A binder for coenzyme PQQ synthesis protein D (PqqD) from Chloroflexota has to satisfy several kinds of chemistry at once. The site combines a β-strand edge, whose backbone offers hydrogen bonds, with nonpolar side chains on the neighbouring helices and strands, and acidic residues are scattered around both. The problem is to cover the nonpolar surface without leaving the polar groups short of partners.

The target sequence, which may represent one domain of the protein, is: MELHNSKLSRNEDFVFRRIVEEMVLVPIRQNVAELDSIYTLNELGAFIWEQLESPRSHAELEEAILAEYEIDAETVRTDLASFIEALLRIGAVEEV

The starting design is a minibinder of 77 residues: SEEYYEKYKRKVIDPREEGYRGKSGRSIREMSEETREIIDEWIEAFNEAYQEGDVEEAIAAADDRFEEYIRKREEEQ

The predicted pose of the binder on its target:
Amino acid sequence: MELHNSKLSRNEDFVFRRIVEEMVLVPIRQNVAELDSIYTLNELGAFIWEQLESPRSHAELEEAILAEYEIDAETVRTDLASFIEALLRIGAVEEV
Amino acid sequence: SEEYYEKYKRKVIDPREEGYRGKSGRSIREMSEETREIIDEWIEAFNEAYQEGDVEEAIAAADDRFEEYIRKREEEQ
Repeated sequence: MELHNSKLSRNEDFVFRRIVEEMVLVPIRQNVAELDSIYTLNELGAFIWEQLESPRSHAELEEAILAEYEIDAETVRTDLASFIEALLRIGAVEEV
Repeated sequence: SEEYYEKYKRKVIDPREEGYRGKSGRSIREMSEETREIIDEWIEAFNEAYQEGDVEEAIAAADDRFEEYIRKREEEQ
């Protein structure tokens, strides 16, 4: 279990493009896990990705979501944790 | 020499967004059919332009396709 205050940072080997309300991520270096994939993010995923323009902790990301949306904190915590785990798994974000 | 056309596979990574409502009153919407078509065209253009080791040119081609699509939409309005 990672500490609450470690920060997450975008992996520079992923290029991203906002497409309308959503987003595509493309790995561009051979040392990432699944180079032959294009990942799509829905609107919430695109919002979270944009918050990571600068490194942010889980708590900071939760705060950003709660500031933008009317939604309870427990739901955000659960949904964000699952999403960050997926981003970490594909190598799109790193703990710093 | 022989060239391999490797196609990038589309994979979805979505946080759960059910129940999220923007503070301006706007709910997060399902991906519209139009947005799905645009993303499909972006990926198709990427894969058409992709040559092994040249991901950046494939991205540029896909960006050009997307910009052309948006321009056509604005003309139809």

This binder lays a short strand along the target's residues 36 to 40, continues through a long loop across the helical surface, and rests two helices against the target's sheet. Each candidate carries a few substitutions in the binder and is compared with the template, the best design up to that point. All structures and changes in binding described here are computed, and none is measured.

The first candidate tests K9R and S32Y, which together are predicted to hurt binding. In the template, the binder's Lys9 forms backbone hydrogen bonds with target Asp36 and Ile38. Arg9 makes no lasting contact, and the adjacent Tyr8 also comes away from that strand, while the new Tyr32 only grazes target Glu21 and Glu22. The start of the strand pairing appears to fray, although it is unclear why so conservative an exchange should disturb it.

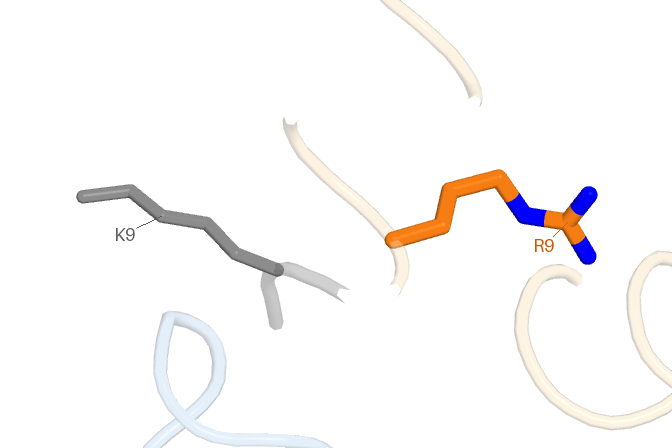
K9R, with the old binder laid onto the new pose and no target residue near enough to draw; in the close-ups, old side chains are gray, new ones orange and target residues blue. In every panel, a dashed line is a polar contact in that particular model; the discussion ignores those that don't recur across predictions.

With K7R and Y8D present, the binder's hold on the target is expected to loosen. Its Tyr8 lies against target Val26, Asp36, Ser37 and Ile38, whereas Asp8 engages none of them, and the backbone bonds of the binder's Lys9 are lost too. A short carboxylate is plausibly a poor replacement for a ring beside nonpolar residues and another aspartate. Position 7 gives up only a glancing contact. The starting design remains the template.

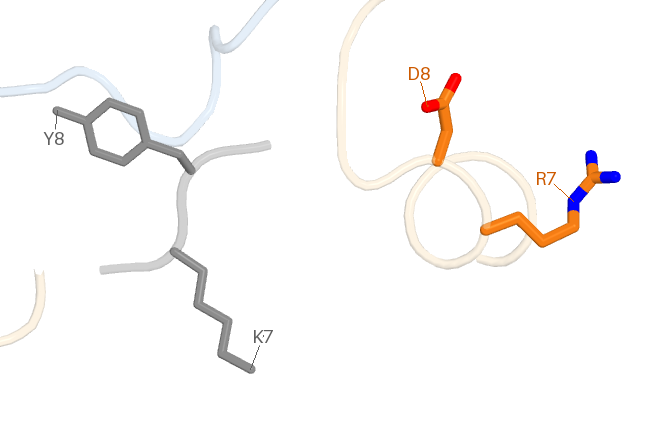
Y8D and K7R, with the old binder laid onto the new pose and no target residue near enough to draw.

Following Y20W and G22R, the modelled complex is less stable. The binder's Tyr20 sits among target Leu44, Ile65, Tyr69, Ile71, Thr75 and Val76 and hydrogen-bonds to Asp79. Trp20 retains most of this packing but not the hydrogen bond. Arg22 adds salt bridges to target Glu43 and Glu68, though it also approaches the like charge of target Arg18. The new ion pairs evidently do not outweigh the costs, which may include the missing hydroxyl.

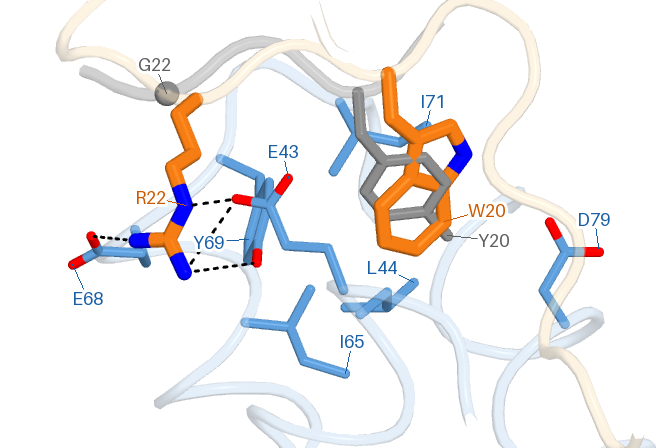
Y20W and G22R with target Glu43, Leu44, Ile65, Glu68, Tyr69, Ile71 and Asp79.

The combination of K7R and M31P seems, by prediction, to help. Arg7 skims target Asp36 just as the lysine does, and Pro31 has less contact with target Glu22 than the methionine. The only gain is a hydrogen bond from the binder's Lys23 to the backbone of target Leu66, which also appears in the two preceding, poorer candidates. Proline may stiffen the loop, but the contacts do not explain the result. Both substitutions enter the template.

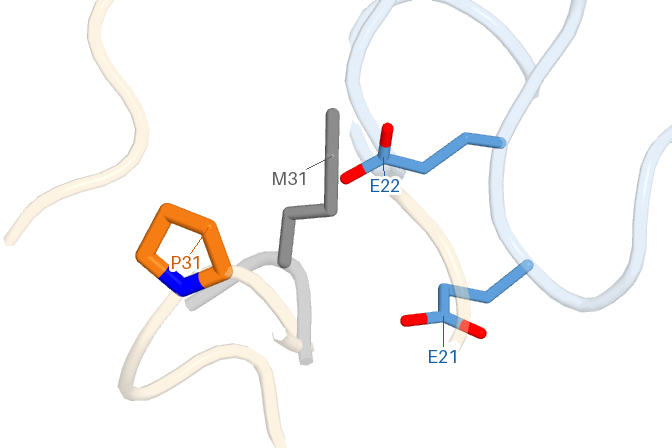
M31P beside target Glu21 and Glu22.

Grafting Y20W, K23I, P31G and R36Y onto this template greatly loosens its predicted grip. The binder shifts, and Trp20 again lacks the hydrogen bond to target Asp79. Ile23 abandons the lysine's backbone pairing with target Glu68 and moves toward Leu44 and Ile71. Tyr36 loses the arginine's salt bridge to target Glu22, while Gly31 stays peripheral. The binder's Asp14 and Pro15 also release target Asn42, so the damage is widespread and cannot be assigned to one substitution.

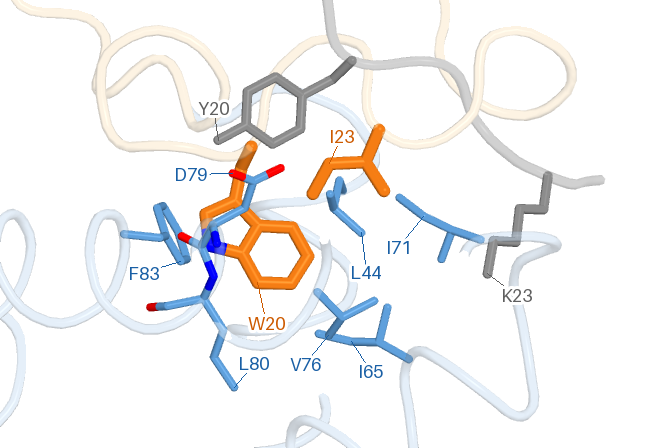
Y20W and K23I, with the old binder laid onto the new pose, near target Leu44, Ile65, Ile71, Asp79 and Phe83.

Binding is next evaluated for I13A and I28L, which are predicted to harm it severely. In the template, Ile13 ends the binder's strand, pairing with the backbone of target Thr40 and filling a hydrophobic patch formed by Tyr39, Leu41, Phe83 and Ile90. Ala13 keeps none of this. The binder adopts a different pose in which Leu28 occupies that patch, leaving its former position beside target Glu43, Leu44 and Tyr69. A methyl group is probably too small to anchor the original arrangement.

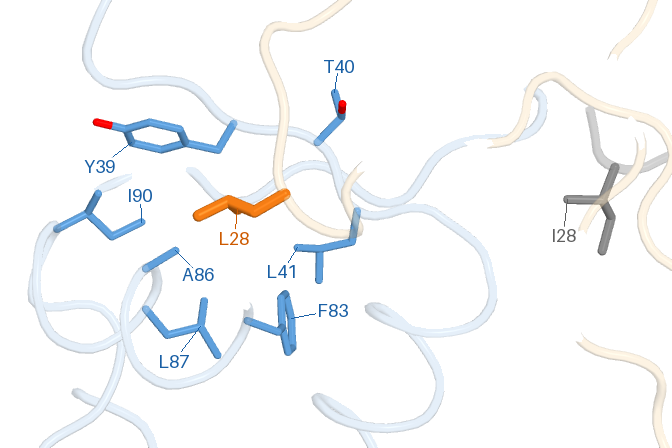
I28L, with the old binder laid onto the new pose, among target Tyr39, Leu41, Phe83, Ala86, Leu87 and Ile90.

When E6R and I13A are present, the predicted hold weakens greatly. No reliable pose emerges, so new contacts cannot be described. Replacing the binder's Glu6 removes a negative charge near target Asp36, which should be electrostatically harmless or helpful. Suspicion therefore falls on the truncation of the binder's Ile13, shared with the previous candidate.

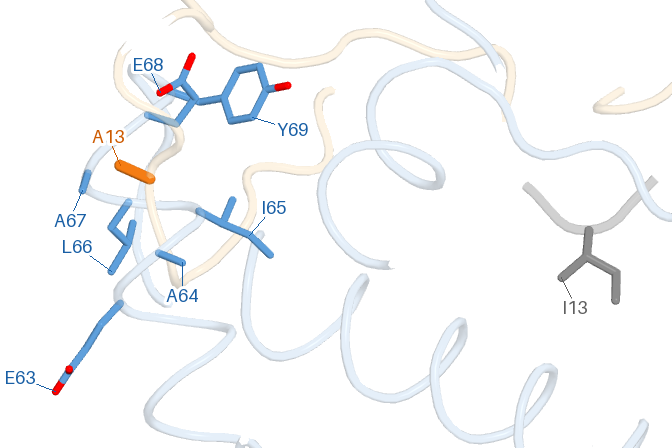
I13A, with the variant laid onto the earlier design's pose, and target residues Glu63 to Tyr69.

After I13A, P15R, I28L and R36Q, the computed complex is far less stable. Again the binder finds no dependable placement. Besides losing Ile13, it exchanges Pro15, which rests on target Asn42, Leu44, Gly45 and Phe83, for a long charged residue, and gives up the salt bridge from its Arg36 to target Glu22. Removing neighbouring nonpolar contacts together is a likely cause, though the individual effects are inseparable.

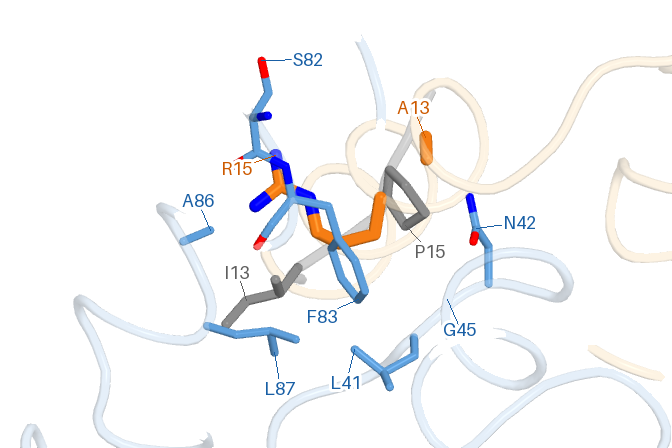
P15R and I13A, with the variant laid onto the earlier design's pose, near target Leu41, Asn42, Gly45, Phe83 and Leu87.

The pair Y8L and I43V appears to hurt in the prediction. Leu8 still meets target Asp36, Ser37 and Ile38, and Val43, on the binder's first helix, still touches target Ile38. However, the binder's Trp42 loses contact with that isoleucine, and its Lys11 loses a salt bridge to target Glu34. Both replacements are smaller, so the same partners may simply be covered less completely.

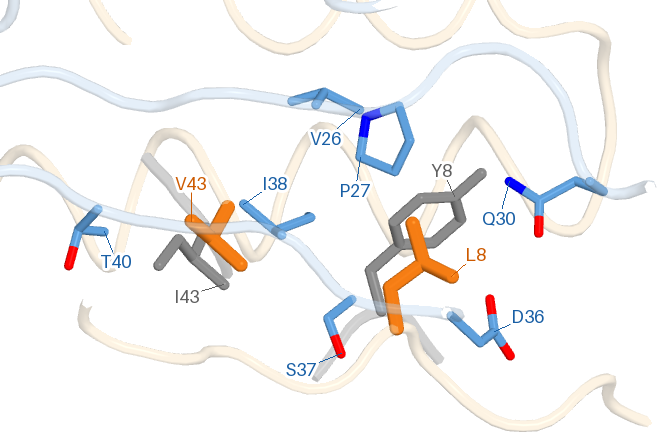
Y8L and I43V with target Val26, Pro27, Asp36, Ser37, Ile38 and Thr40.

Introducing K11I, I13A, P15K and E17L into the template weakens its modelled grip. The strand slips by two residues. Ile11 takes over much of the old role of Ile13, contacting target Tyr39, Leu41 and Phe83, while Ala13 moves to where Pro15 sits in the template, by target Asn42 and Leu44. Lys15 and Leu17 are left with little or no contact. This loss is milder than with the other I13A candidates, perhaps because an isoleucine again reaches the hydrophobic patch.

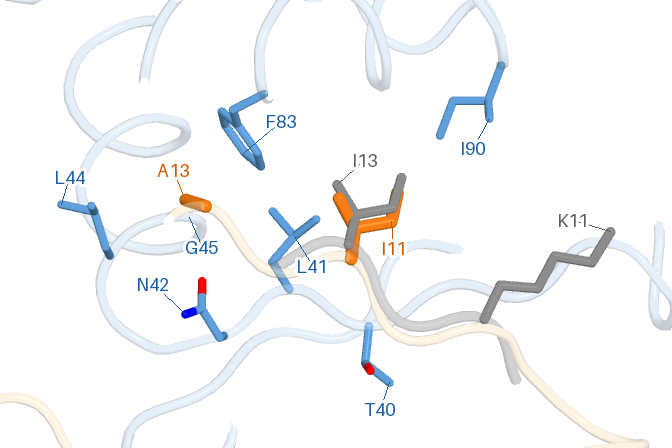
K11I and I13A, with the old binder laid onto the new pose, near target Thr40, Leu41, Asn42, Leu44, Phe83 and Ile90.

The set Y8W, R10L, K11I and E56Y is computed to hurt binding. Ile11 preserves the backbone bonds to target Ile38 and Thr40 but cannot form the lysine's salt bridge to Glu34. Leu10 turns from target Thr40 to Ile38, and Trp8 loses target Ser37. On the second helix, Tyr56 gains packing against target Ile28. Added hydrophobicity does not pay here, possibly because it displaces polar groups suited to an exposed strand.

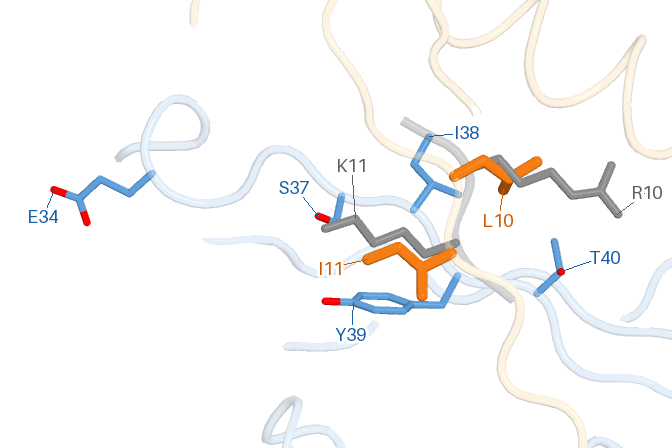
K11I and R10L alongside target Glu34, Ser37, Ile38, Tyr39 and Thr40.

Provided E6Q and S32G are present, the binder's predicted hold stays about the same. Gln6 replaces the like-charge approach to target Asp36 with a hydrogen bond, and the binder's Arg10 gains one to target Thr40. Gly32, like the serine, scarcely reaches target Glu21. These sensible local changes may be too exposed to solvent to matter, and neither substitution is retained.

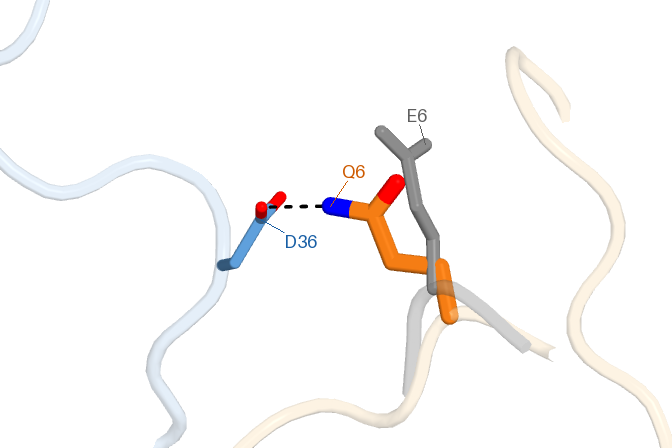
E6Q next to target Asp36.

Following E6K, Y20F, R21E and R36K, the complex is predicted to be much less stable. The binder takes a different pose. Phe20, lacking the hydroxyl, cannot hydrogen-bond to target Asp79 and loses Ile65, Tyr69, Ile71 and Val76. Glu21 forfeits the arginine's backbone pairing with target Glu70, whose charge may repel it. Lys6 is disengaged, and Lys36 moves from target Glu22 to Leu35. Weakened attachment of the loop at positions 20 and 21 is a reasonable, but unisolated, explanation.

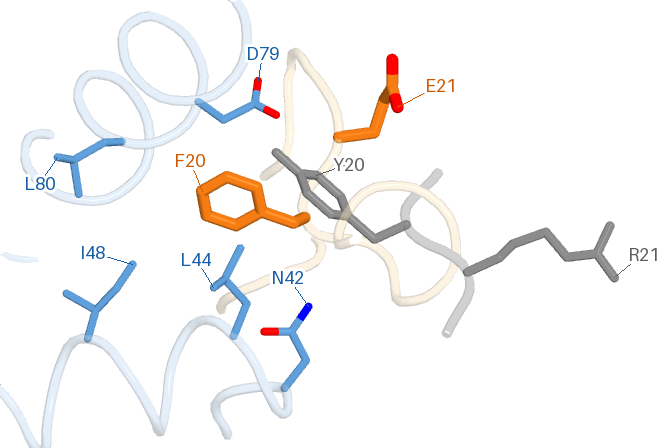
Y20F and R21E, with the old binder laid onto the new pose, near target Asn42, Leu44, Ile48, Asp79 and Leu80.

The combination of E6R, P15M, E17P and R36K seems to help, according to the prediction. Met15 keeps the proline's backbone hydrogen bond to target Asn42 and its contacts with Leu44 and Phe83, and extends to Ile65, Asp79 and Leu80. A flexible nonpolar chain plausibly fills this recess between the helices better than a short ring. Arg6 removes the like charge near target Asp36 without making a contact, and the binder's Arg26 gains a salt bridge to target Glu43.

There are losses as well. Pro17 largely withdraws from target Asn42 and Leu44, Lys36 does not keep the salt bridge to target Glu22, and the binder's Lys23 loses its hydrogen bonds. Met15 is the most persuasive source of the net gain, but it is never tested alone. All four substitutions are carried into the new template.

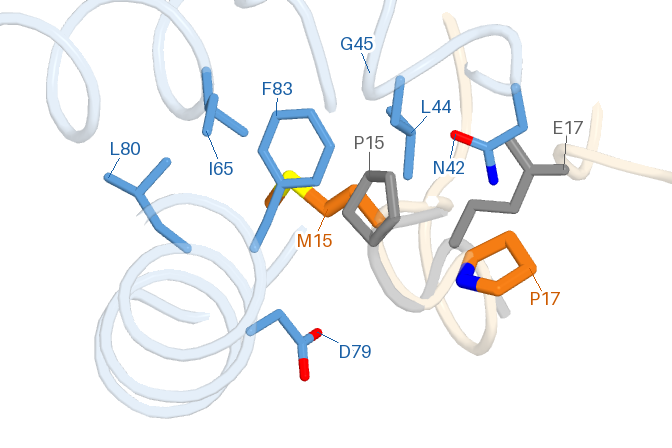
P15M and E17P with target Asn42, Leu44, Gly45, Ile65, Asp79, Leu80 and Phe83.

Grafting R10Y and K23I onto that template sharply loosens its computed grip. Tyr10 lies against target Ile38 in place of the arginine's packing and hydrogen bond with Thr40. Ile23 leaves target Glu68 and merely brushes Glu70, and the binder's Met15 no longer reaches target Ile65. Two positive charges are removed opposite an acidic target, which may contribute, but the visible changes are modest for so large a loss.

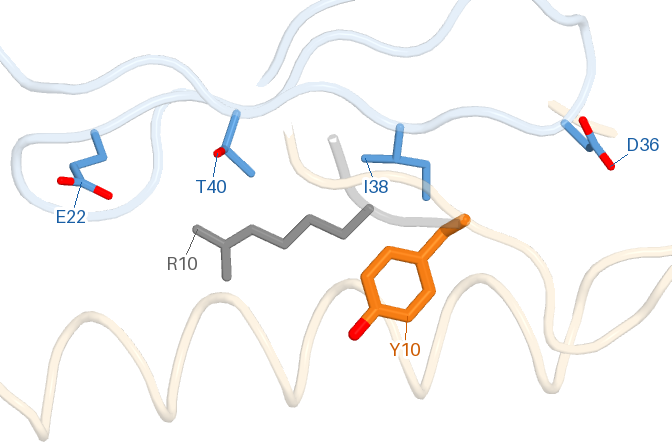
R10Y with target Glu22, Asp36, Ile38 and Thr40.

Binding is then assessed for R7A and I13K, which are predicted to impair it greatly. The strand moves, placing Lys13 by target Ser37 and Tyr39, with the backbone bonds that belong to Lys11 in the template. Position 13 thus leaves target Leu41, Phe83, Leu87 and Ile90, presumably because burying a charge there is costly. Ala7 sacrifices only a faint contact. Together with the alanine candidates, this suggests that position 13 needs both bulk and nonpolar character.

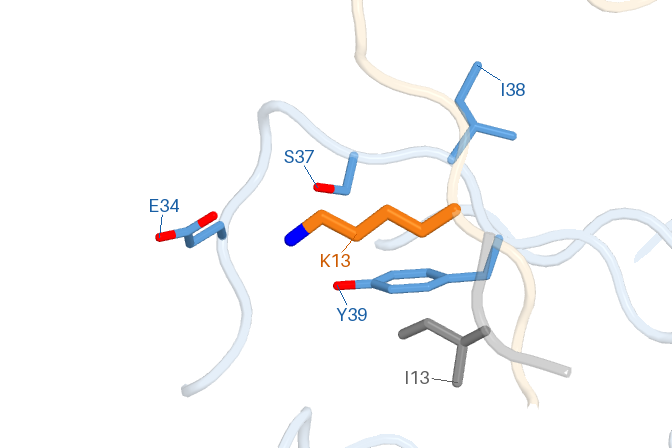
I13K, with the old binder laid onto the new pose, beside target Glu34, Ser37, Ile38 and Tyr39.

With Y20H and E56D in place, the hold is expected to slacken. His20 only grazes target Thr75, giving up the tyrosine's broad packing and its hydrogen bond to target Asp79. The binder's Arg16 also loses its salt bridge to that aspartate. Asp56 drops a marginal contact with target Ile28. The smaller, more polar imidazole seems unable to serve both the nonpolar pocket and the acid at its rim.

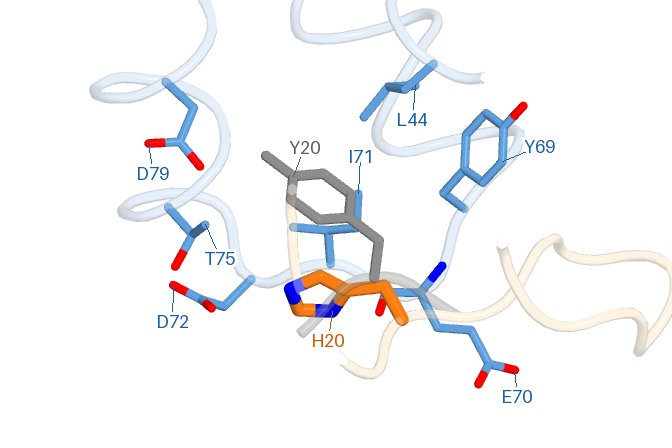
Y20H with target Leu44, Tyr69, Ile71, Thr75 and Asp79.

After R21P and K23R, the predicted complex is less stable. Pro21 loses the backbone pairing with target Glu70, consistent with proline having no amide hydrogen to donate. Arg23 keeps the lysine's charge but not its contact with target Glu68. The binder's Tyr20 and Met15 each lose some packing, which suggests that this stretch of loop helps to seat its neighbours.

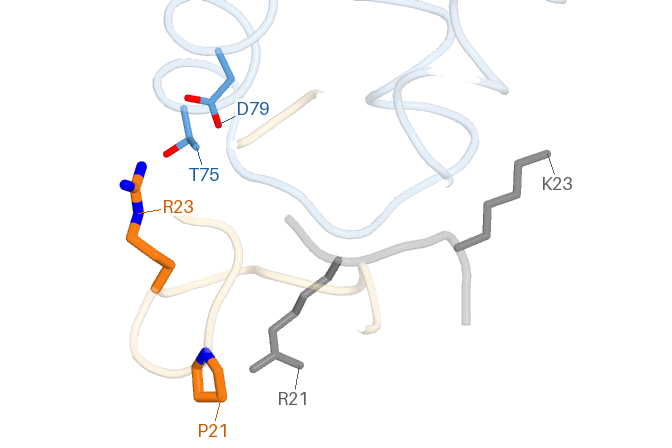
K23R and R21P, with the old binder laid onto the new pose, and target Thr75 and Asp79.

The R10P and I43F pair is modelled to hurt binding. Pro10 touches target Ile38, Tyr39 and Thr40 but loses the arginine's hydrogen bond, and Phe43 adds target Val24 to its contact with Ile38. Meanwhile the binder's Tyr8 lifts away from target Asp36, Ser37 and Ile38. Proline may distort the strand, or the larger ring may crowd it, and the template is kept.

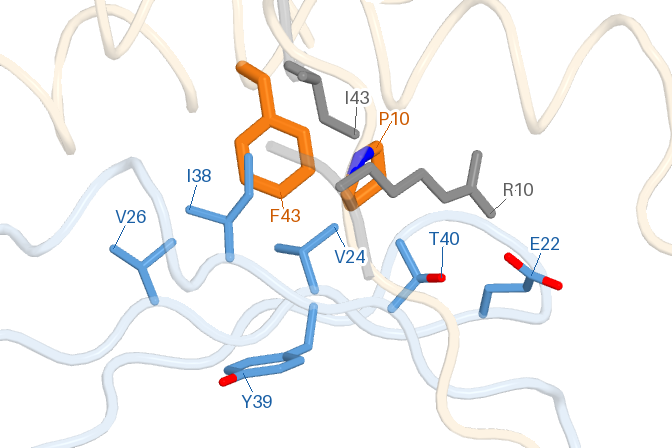
R10P and I43F with target Glu22, Val24, Val26, Ile38, Tyr39 and Thr40.

The best design overall is therefore the fourteenth candidate, which differs from the start by E6R, K7R, P15M, E17P, M31P and R36K. It is predicted to bind better than the starting design, through a confidently modelled interface.

Its sequence is: SEEYYRRYKRKVIDMRPEGYRGKSGRSIREPSEETKEIIDEWIEAFNEAYQEGDVEEAIAAADDRFEEYIRKREEEQ

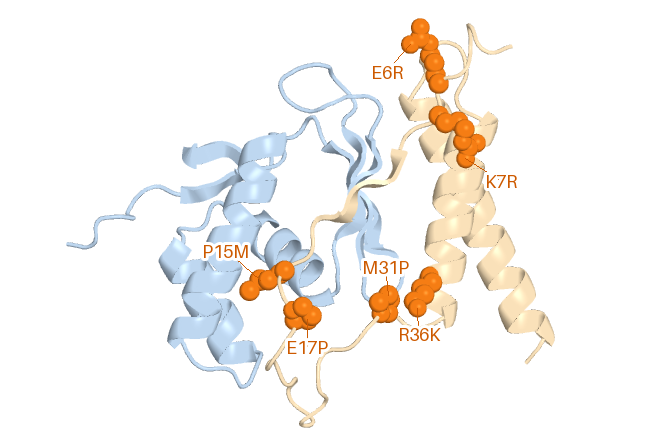
The final complex, with the target in pale blue, the binder in pale orange and side chains that differ from the start as orange spheres.

For this target, the predictions favor a binder strand paired in register with the target's residues 36 to 40, followed by three anchors. Binder position 13 calls for a bulky aliphatic residue such as isoleucine against target Tyr39, Leu41, Phe83, Leu87 and Ile90. Position 15 appears to suit a long uncharged chain such as methionine, reaching target Leu44, Ile65 and Leu80. Position 20 favors tyrosine, which both packs between the target's helices and hydrogen-bonds to its Asp79. Candidates with tryptophan, phenylalanine or histidine there all fare worse.

Around these anchors, the predictions favor keeping the binder's Tyr8 over the target strand, its basic residues at positions 9 to 11, and its Arg21 and Lys23 by the target's acidic Glu68 and Glu70. The binder's helices supply a nonpolar face, including Trp42 and Phe46, over target Ile19, Val24, Val26 and Ile38, although most of that face is untested. Since the substitutions always come in groups, these preferences remain inferences. They argue against small or charged residues at binder position 13, charge at 15, proline at 10 or 21, and extra bulk or salt bridges acquired at the expense of the anchors or the backbone pairing.